# Tuning a minibinder against an AsnC family regulator

The target was an AsnC family transcriptional regulator from Pseudomonadota, possibly just one domain of it. Its site combined an exposed strand, running from Glu142 to Ile148, with neighboring loops and a helical surface bearing Val124 and Glu128.

Target sequence: MSKPVDNPARKIDSFDRAILRILQKDNKTPQRQIAEAVNLSAAAVQRRIAAMESAGVILRNVALIDPYAIPLTITSVVEVRLHDERVATVDAAKALFRETPEVQQCYYVTGGISFVLVIVTSDVRAYEALTRRLFAENDYIESYRSLIALDRVKADTSIIIP

Starting binder sequence: DDDDDAARRARRAISFAFFVLYFVLTFFRDNDDDAKNVVVVLDWKRFRNGDDESRTLSLTVRDPDGRFYELTLYYDDRGNFRLVFRQ

Computed backbone of the complex, before any changes:
């Protein structure tokens, strides 16, 4: 368990948490409807949402898109091992994965490997080309293992709001 | 020249391994309950030994009956390659 450096979380109260639960289900919920559900005025809801956005509690507002509708037919969970764990090598890998659109998620992990990625591509040919670009052509990559997803059972970013 | 021809053959072997991946995924795409027992793993590793570098690309499939199939491509920068199938 990582030690907190400090707790950067802004103090949020039970009203803020109730608002966040609603927004996480549907960010387009009208503020008056939120206000009714949490027993606040619409003006109070608006101020609280704005404060949470300004404070970085709400990071951004985006659409969640079904990959099958586009279609993106390959999802792979990829374990990556770097040749070494020097800061420069790790930072270079982080930058590459952060800027690669096909990399949906990237985690720098413990446990004897370096990263776990979630990669989404349109087909196997696109996946092959991507692995060549990200891994085979990068000298600091020692190995990767692709676990091809047979079913995307649950893939969302929702968190539990206590 | 000969190095270019060998490189093209290695690229074709890599493409063949990914074609097998495509075939396996397509075969199990119209899945029923048997899909839960299928495992598809693609492993890539490089090995450096002095000035030499070799690589492996392995595709491992476990079918619903629990049988394992493995296709491994060994290849290097000089265009050498070997394709091995195991059941």
């Amino acid at each position: 368990m990582s030690k907190p450096v400090d707790n950067p979380a802004r103090k949020i109260d039970s009203f803020d948490r109730a608002i966040l639960r609603i927004l996480q289900k549907d960010n387009k919920t009208p503020q008056r409807q939120i206000a009714e559900a949490v027993n606040l005025s619409a003006a109070a809801v608006q101020r609280r949402i704005a404060a949470m956005e300004s404070a970085g509690v709400i990071l951004r507002n985006v659409a969640l898109i079904d990959p099958y509708a586009i279609p993106l037919t390959i999802t792979s969970v990829v374990e990556v091992r770097l040749h070494d764990e020097r800061v420069a090598t790790v930072d270079a890998a982080k930058a590459l994965f952060r800027e690669t659109p096909e990399v949906q998620q990237c985690y720098y992990v413990t446990g004897g490997i370096s990263f776990v990625l979630v990669i989404v591509t349109s087909d196997v040919r696109a996946y092959e080309a991507l692995t060549r670009r990200l891994f085979a052509e990068n000298d600091y990559i020692e190995s990767y293992r692709s676990l091809i997803a047979l079913d995307r059972v649950k893939a969302d970013t929702s968190i539990i709001i206590p | 020249d000969d190095d270019d021809d060998a490189a093209r053959r290695a690229r074709r072997a890599i493409s063949f391994a990914f074609f097998v991946l495509y075939f396996v995924l397509t075969f199990f795409r119209d899945n029923d309950d048997d899909a839960k027992n299928v495992v598809v793993v693609l492993d890539w590793k490089r090995f450096r030994n002095g000035d030499d570098e070799s690589r492996t690309l392995s595709l491992t499939v476990r079918d619903p009956d629990g049988r394992f199939y493995e296709l491994t491509l060994y290849y290097d920068d000089r265009g050498n390659f070997r394709l091995v199938f195991r059941q």

The 87-residue binder paired its first strand with the target's strand and laid its first helix alongside. All substitutions were made in the binder. Structures and outcomes alike came from computer predictions rather than measurements.

## Trial 1: Leu42 and Trp44

Leu42 was changed to Met and Trp44 to Ile. These strand residues formed backbone hydrogen bonds with target Ser146 and Tyr144, respectively, and the tryptophan also packed against Ala136 and Ser143.

Computed binding fell sharply, leaving no reliable pose. Isoleucine probably could not cover the same surface as the broad indole ring, though Met42 may have contributed. The starting design remained the running best.

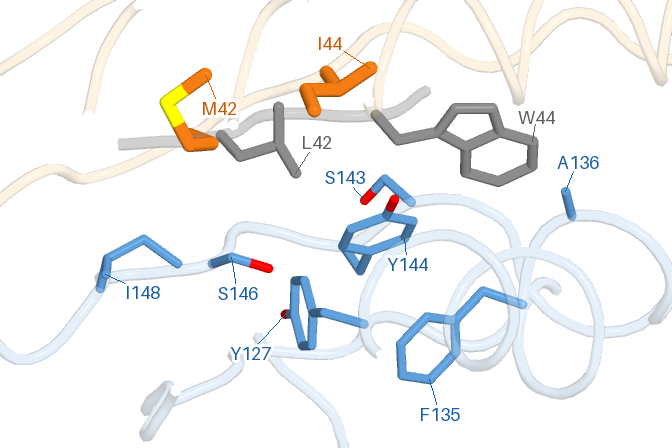
Trp44 to Ile and Leu42 to Met, overlaid on the earlier pose near Tyr144 and Ser146, with old side chains gray, new ones orange and target residues blue. In every panel, a dashed line is a polar contact in that particular model; the discussion ignores those that don't recur across predictions.

## Trial 2: Leu21, Tyr22, Leu25 and Phe81

The substitutions were Leu21 to Met, Tyr22 to Asp, Leu25 to Ile and Phe81 to His. On the helix, Leu21 touched target Val124 and Ile148, Tyr22 touched Val124, and Leu25 touched Ile148. Phe81 had no steady contact.

The set was predicted to stabilize the complex and became the running best. The helix positions kept their partners, and binder Ser15 gained a hydrogen bond to target Glu128, although Val40 lost its backbone bond and packing with Ile148. Reshaped nonpolar side chains may have seated the helix better, but no substitution could be credited individually.

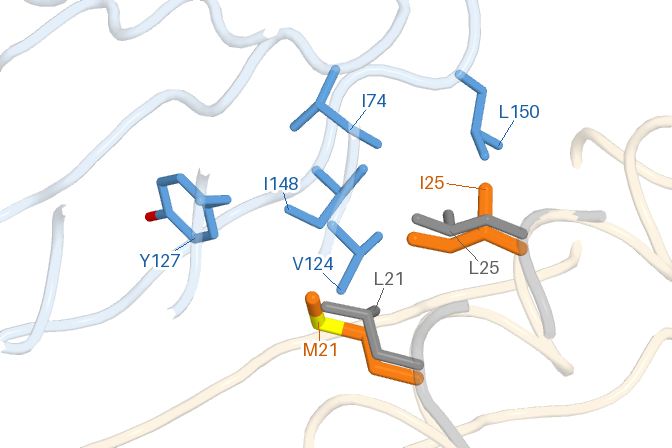
Leu21 to Met and Leu25 to Ile beside target Val124 and Ile148.

## Trial 3: Arg11, Ser15, Ala35 and Val40

This trial combined Arg11 to Gln, Ser15 to Ala, Ala35 to Gln and Val40 to Gln. Arg11 lay against the like-charged target Arg132, and Ser15 hydrogen-bonded to Glu128. Ala35 grazed Leu150, and Val40 brushed the target strand.

The changes were expected to hurt badly, with no dependable pose, and were dropped. Losing the serine hydroxyl, or putting a polar amide near target Ile148, may have outweighed any relief from charge repulsion.

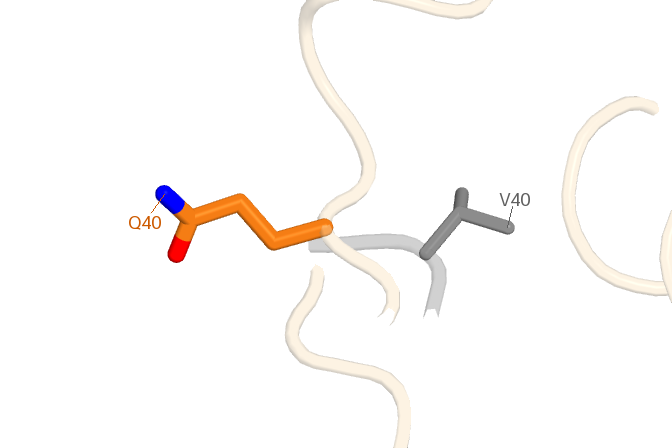
Val40 to Gln on the earlier pose, with no target residue near enough to draw.

## Trial 4: Phe18, Arg46 and Arg48

Phe18 went to Val, Arg46 to Lys and Arg48 to Tyr. Phe18 packed against target Val124, Tyr127 and Glu128. Arg46 hydrogen-bonded to the backbone of Phe135, Ala136, Asn138, Ile141 and Glu142, while Arg48 bonded to His83 and the Asp139 backbone.

Severe destabilization was predicted, no convincing pose emerged, and the variant was discarded. Lysine keeps arginine's charge but lacks its flat array of hydrogen-bond donors, one plausible cause alongside the two other lost side chains.

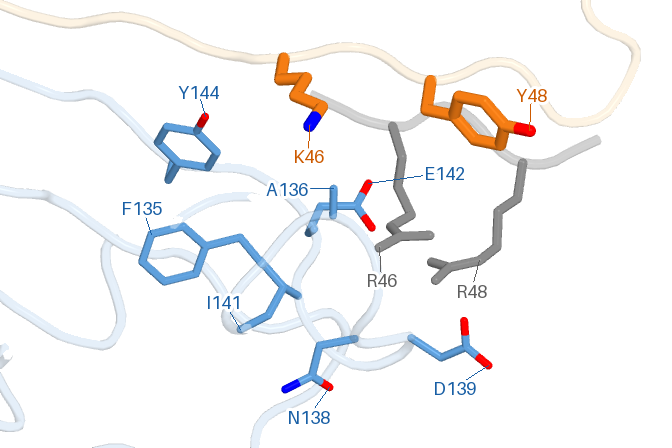
Arg46 to Lys and Arg48 to Tyr on the earlier pose, near target Phe135, Asn138 and Asp139.

## Trial 5: Ser15, Val39 and Val40

Ser15 was changed to His, Val39 to Ser and Val40 to Ile. Ser15 bonded to target Glu128, Val39 had no steady partner, and Val40 only skimmed the target strand.

Computed binding went up, making this the running best. His15 kept the hydrogen bond and added packing on Glu128, while Ile40 restored the backbone bond and packing with Ile148. Binder Val38 reached target Leu150, though Phe18 lost Tyr127. Firmer strand pairing was a plausible reason for the gain.

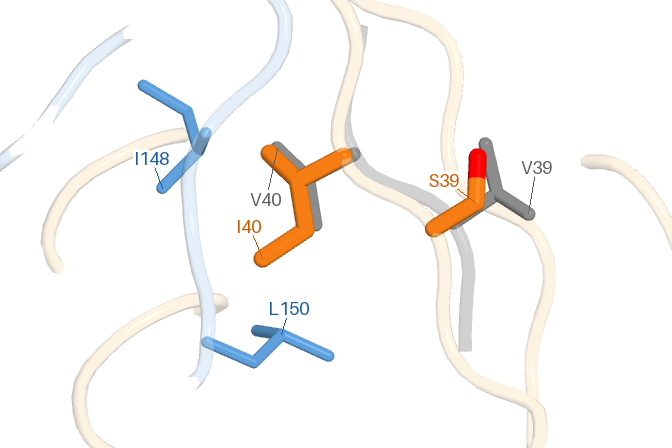
Val40 to Ile and Val39 to Ser near target Ile148 and Leu150.

## Trial 6: Phe18, Leu42, Trp44 and Leu57

The substitutions were Phe18 to Tyr, Leu42 to His, Trp44 to Asn and Leu57 to Ile. Phe18 rested on target Val124 and Glu128, Leu42 and Trp44 paired with the target strand, and Leu57 grazed Tyr144.

The combination was predicted to destabilize the complex greatly and was rejected. No reliable pose remained, perhaps because three nonpolar interface positions had become more polar at once.

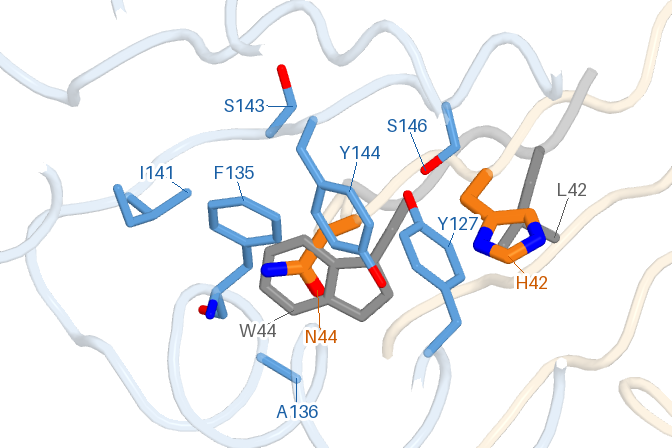
Trp44 to Asn and Leu42 to His near target Ala136, Tyr144 and Ser146.

## Trial 7: Trp44 and Arg48

Trp44 to Ile was paired with Arg48 to Asn. Trp44 covered target Ala136, Ser143 and Tyr144. Arg48 bonded to His83 and the Asp139 backbone and formed a salt bridge with Glu142.

Computed binding dropped steeply, without a credible pose, so the running best stood. Sharing Ile44 with trial 1 strengthened the case for the indole, although the shorter, neutral Asn48 could also have been costly.

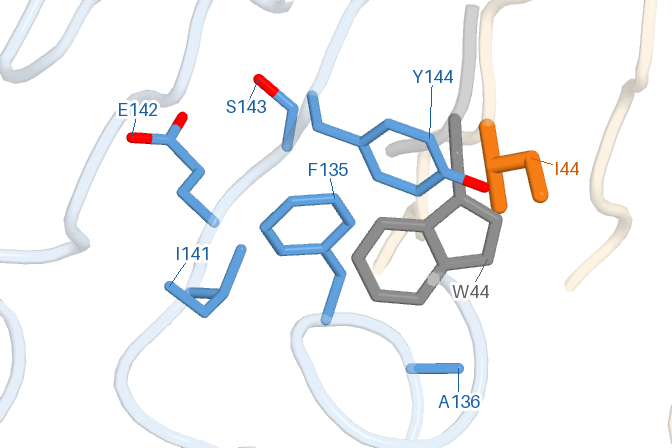
Trp44 to Ile near target Ala136, Ser143 and Tyr144.

## Trial 8: Ala17 and Glu70

Ala17 was changed to Val in the helix and Glu70 to Gln in the third strand. Neither steadily touched the target.

The pair was expected to help and was carried forward as the running best. The new side chains made no steady contact either, so the contacts did not explain the gain.

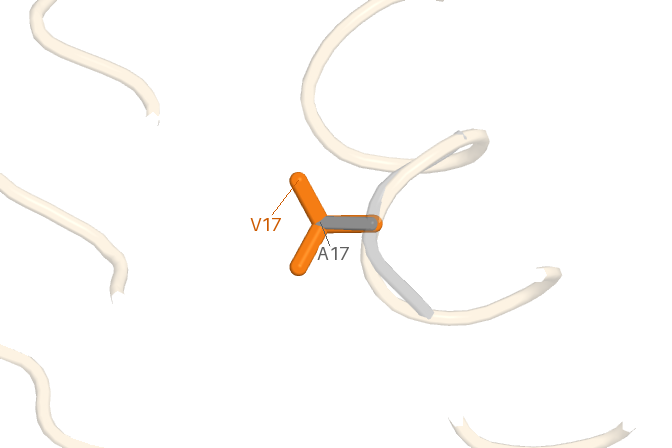
Ala17 to Val, with no target residue within drawing range.

## Trial 9: Phe18, Leu42, Asp43 and Trp44

This trial made Phe18 to Met, Leu42 to Gln, Asp43 to Gln and Trp44 to Arg. Phe18 packed on the target helix, Leu42 and Trp44 paired with its strand, and Asp43 formed a salt bridge with Arg145.

A large loss of binding was predicted, with no trustworthy pose, and nothing was kept. Removing two aromatic rings and a complementary charge probably stripped away too much support.

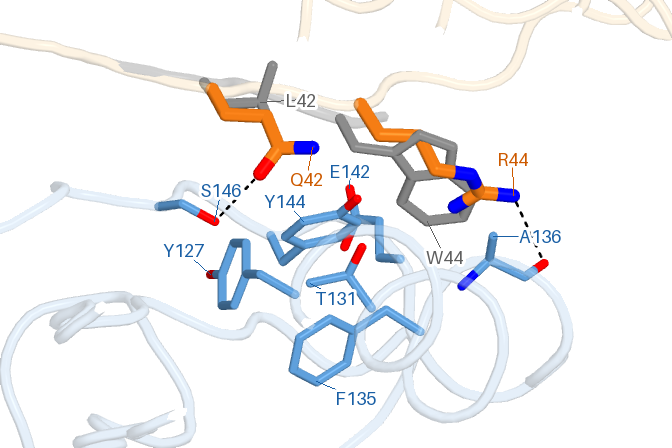
Trp44 to Arg and Leu42 to Gln near target Phe135, Tyr144 and Ser146.

## Trial 10: Asp1, Thr26, Pro64 and Phe85

The substitutions were Asp1 to Ser, Thr26 to Gln, Pro64 to Ser and Phe85 to Tyr. None of these positions had a steady target partner.

Computed binding barely moved, and the running best was retained. The replacements also made no lasting contacts, which probably explained their lack of effect.

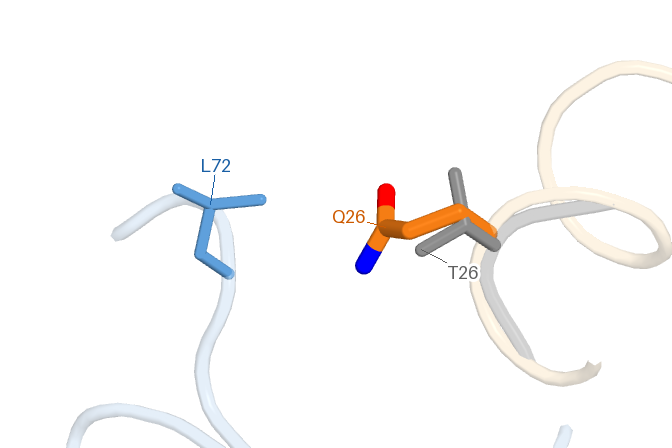
Thr26 to Gln near target Leu72.

## Trial 11: Arg11, Asp22, Ile40 and Asp43

Arg11 went to His, Asp22 to Ser, Ile40 to Leu and Asp43 to Tyr. Arg11 by now had no steady contact. Asp22 touched target Val124, Ile40 paired with Ile148, and Asp43 bridged to Arg145.

The set was expected neither to help nor to hurt, and was not adopted. Ser22 still touched Val124, and Leu40 kept its packing but lost the backbone bond. Tyr43 traded the salt bridge for packing on Ser143 and Arg145. Binder Met21, Phe28 and Leu42 gained packing on target Tyr127, Leu150 and Ser146, respectively, perhaps offsetting the losses.

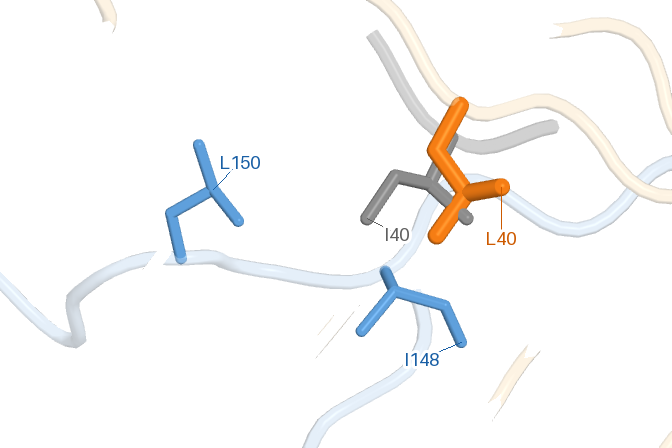
Ile40 to Leu beside target Ile148 and Leu150.

## Trial 12: Ile14 and Asp22

Ile14 was changed to Lys and Asp22 to Glu. Ile14 lightly touched target Glu128, and Asp22 lay against Val124.

The pair was predicted to destabilize the complex severely and was dropped. No reliable pose remained, which such modest contacts did not explain. Since position 22 had accommodated Tyr, Asp and Ser, Lys14 seemed the likelier cause.

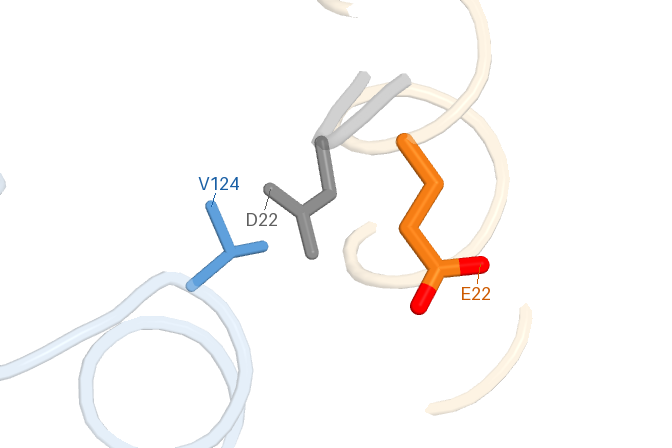
Asp22 to Glu on the earlier pose, beside target Val124.

## Trial 13: Ala6, His15 and Asp22

The substitutions were Ala6 to Gly, His15 to Ser and Asp22 to His. Ala6 had no steady contact, His15 bonded to and packed on target Glu128, and Asp22 touched Val124.

Computed binding stayed about level, leaving the running best in place. Ser15 kept the hydrogen bond, His22 kept the Val124 contact, and binder Met21 gained target Tyr127. The hydrogen bond at position 15 seemed to matter more than the ring.

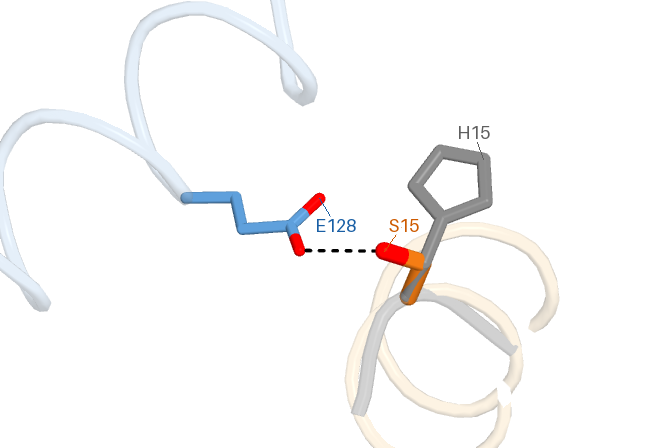
His15 to Ser beside target Glu128.

## Trial 14: Phe18 and Lys45

Phe18 was changed to Arg and Lys45 to Val. Phe18 packed on target Val124 and Glu128, and Lys45 on Ser143.

These were expected to hurt greatly, gave no convincing pose, and were discarded. Despite the nearby glutamate, arginine probably substituted poorly for a nonpolar ring, though Val45 may have shared responsibility.

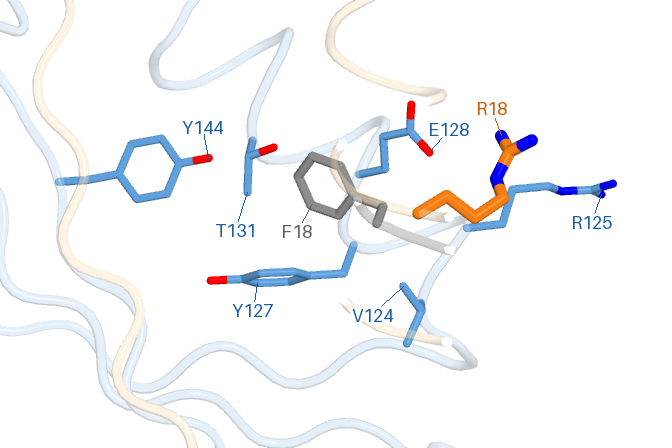
Phe18 to Arg on the earlier pose, near target Val124, Tyr127 and Glu128.

## Trial 15: Asp1 and Asp43

Asp1 to Ser accompanied Asp43 to Glu. Asp1 had no steady partner, while Asp43 packed against target Arg145 and formed a salt bridge with it.

Predicted stability was essentially unchanged, so the running best stayed. Glu43 preserved both interactions, suggesting that the flexible arginine could accommodate either acid. Binder Met21 also picked up target Tyr127.

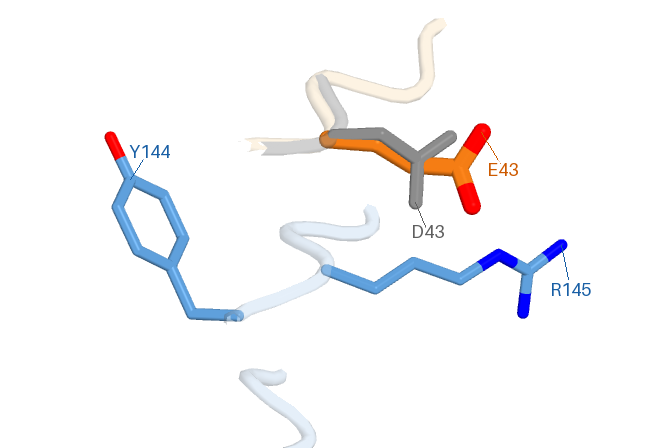
Asp43 to Glu near target Tyr144 and Arg145.

## Trial 16: Ile14, Asp22, Leu42 and Lys45

Ile14 went to Thr, Asp22 to Gly, Leu42 to Val and Lys45 to Arg. They had respectively grazed target Glu128, touched Val124, paired with Ser146 and packed on Ser143.

Computed binding plunged, no dependable pose survived, and the set was rejected. Threonine and especially glycine favor helices poorly, so a weakened binder helix was one possible cause.

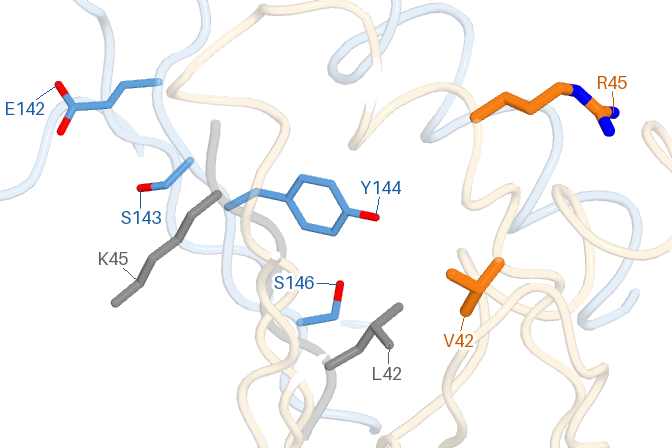
Lys45 to Arg and Leu42 to Val on the earlier pose, near target Ser143 and Ser146.

## Trial 17: Leu42 and Arg46

Leu42 was changed to Val and Arg46 to Phe. Leu42 paired with target Ser146, while Arg46 paired with Glu142 and bonded to the backbone of Phe135, Ala136, Asn138 and Ile141.

The pair was predicted to destabilize the complex and was not kept. Both strand-pairing bonds survived, but Phe46 packed on target His83 in place of the arginine's other bonds. Binder His15 and Arg48 lost their bonds to Glu128 and Asp139, while Phe18 regained Tyr127. Phenylalanine's lack of side-chain donors was the likeliest explanation.

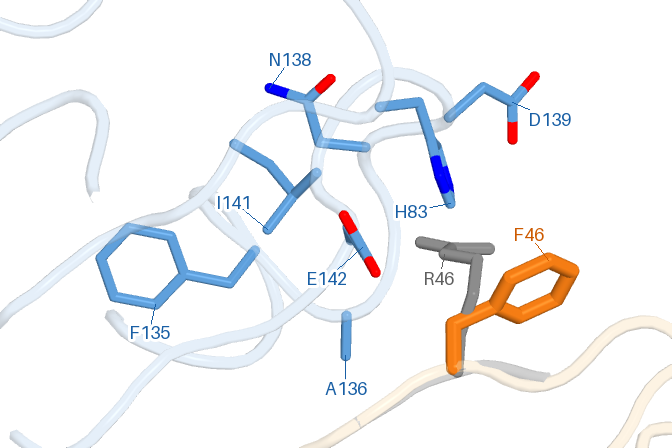
Arg46 to Phe near target His83, Phe135 and Asn138.

## Trial 18: Arg29, Val41, Arg46 and Arg48

The substitutions were Arg29 to Leu, Val41 to Phe, Arg46 to Tyr and Arg48 to Glu. Arg29 bonded to the backbone of target Thr73 and Ala149, and Val41 packed on Arg145 and Leu147. Arg46 and Arg48 held the backbone around Asn138 and Asp139.

Computed binding went far down, and the running best stood. None of the replacements made steady contact, and binder Ile40 lost target Ile148. Removing arginines from both ends of the interface probably unseated the binder.

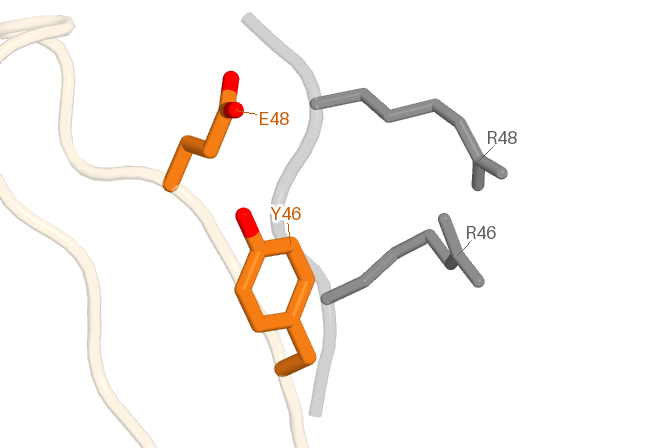
Arg46 to Tyr and Arg48 to Glu, with the old binder laid onto the new pose and no target residue close enough to draw.

## The resulting design

The overall best came from trial 8 and carried the substitutions of trials 2, 5 and 8. It was predicted to bind far better than the starting design, with a confidently modelled interface.

Final binder sequence: DDDDDAARRARRAIHFVFFVMDFVITFFRDNDDDAKNVSIVLDWKRFRNGDDESRTLSLTVRDPDGRFYQLTLYYDDRGNHRLVFRQ

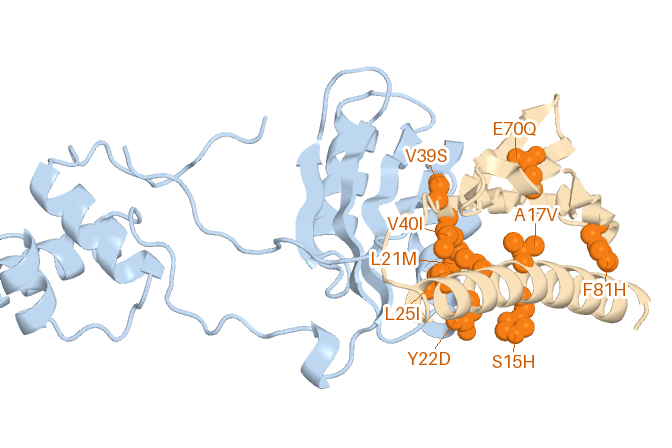
The final complex, with the target pale blue, the binder pale orange and side chains differing from the start as orange spheres.

## What the target wants

The predictions favored a binder strand paired along target Glu142 to Ile148, with Trp44 covering Ala136 and Tyr144, and Arg46 and Arg48 donating hydrogen bonds to the neighboring backbone. Binder position 40 suited Ile or Leu against target Ile148. Position 43 accepted an acid or tyrosine beside target Arg145.

On the binder helix, they favored Phe18 against target Val124, nonpolar Met21 and Ile25 against Ile148, and His or Ser at position 15 for Glu128. Arg29 supplied further backbone bonds, while position 22 tolerated varied side chains.

Every variant replacing binder Phe18, Trp44, Arg46 or Arg48 lost computed binding, as did those altering Ile14, Leu42 or Lys45. These substitutions always came in combinations, so their individual costs remained uncertain. The predictions argued most clearly against giving up the aromatic packing or the arginine hydrogen bonds.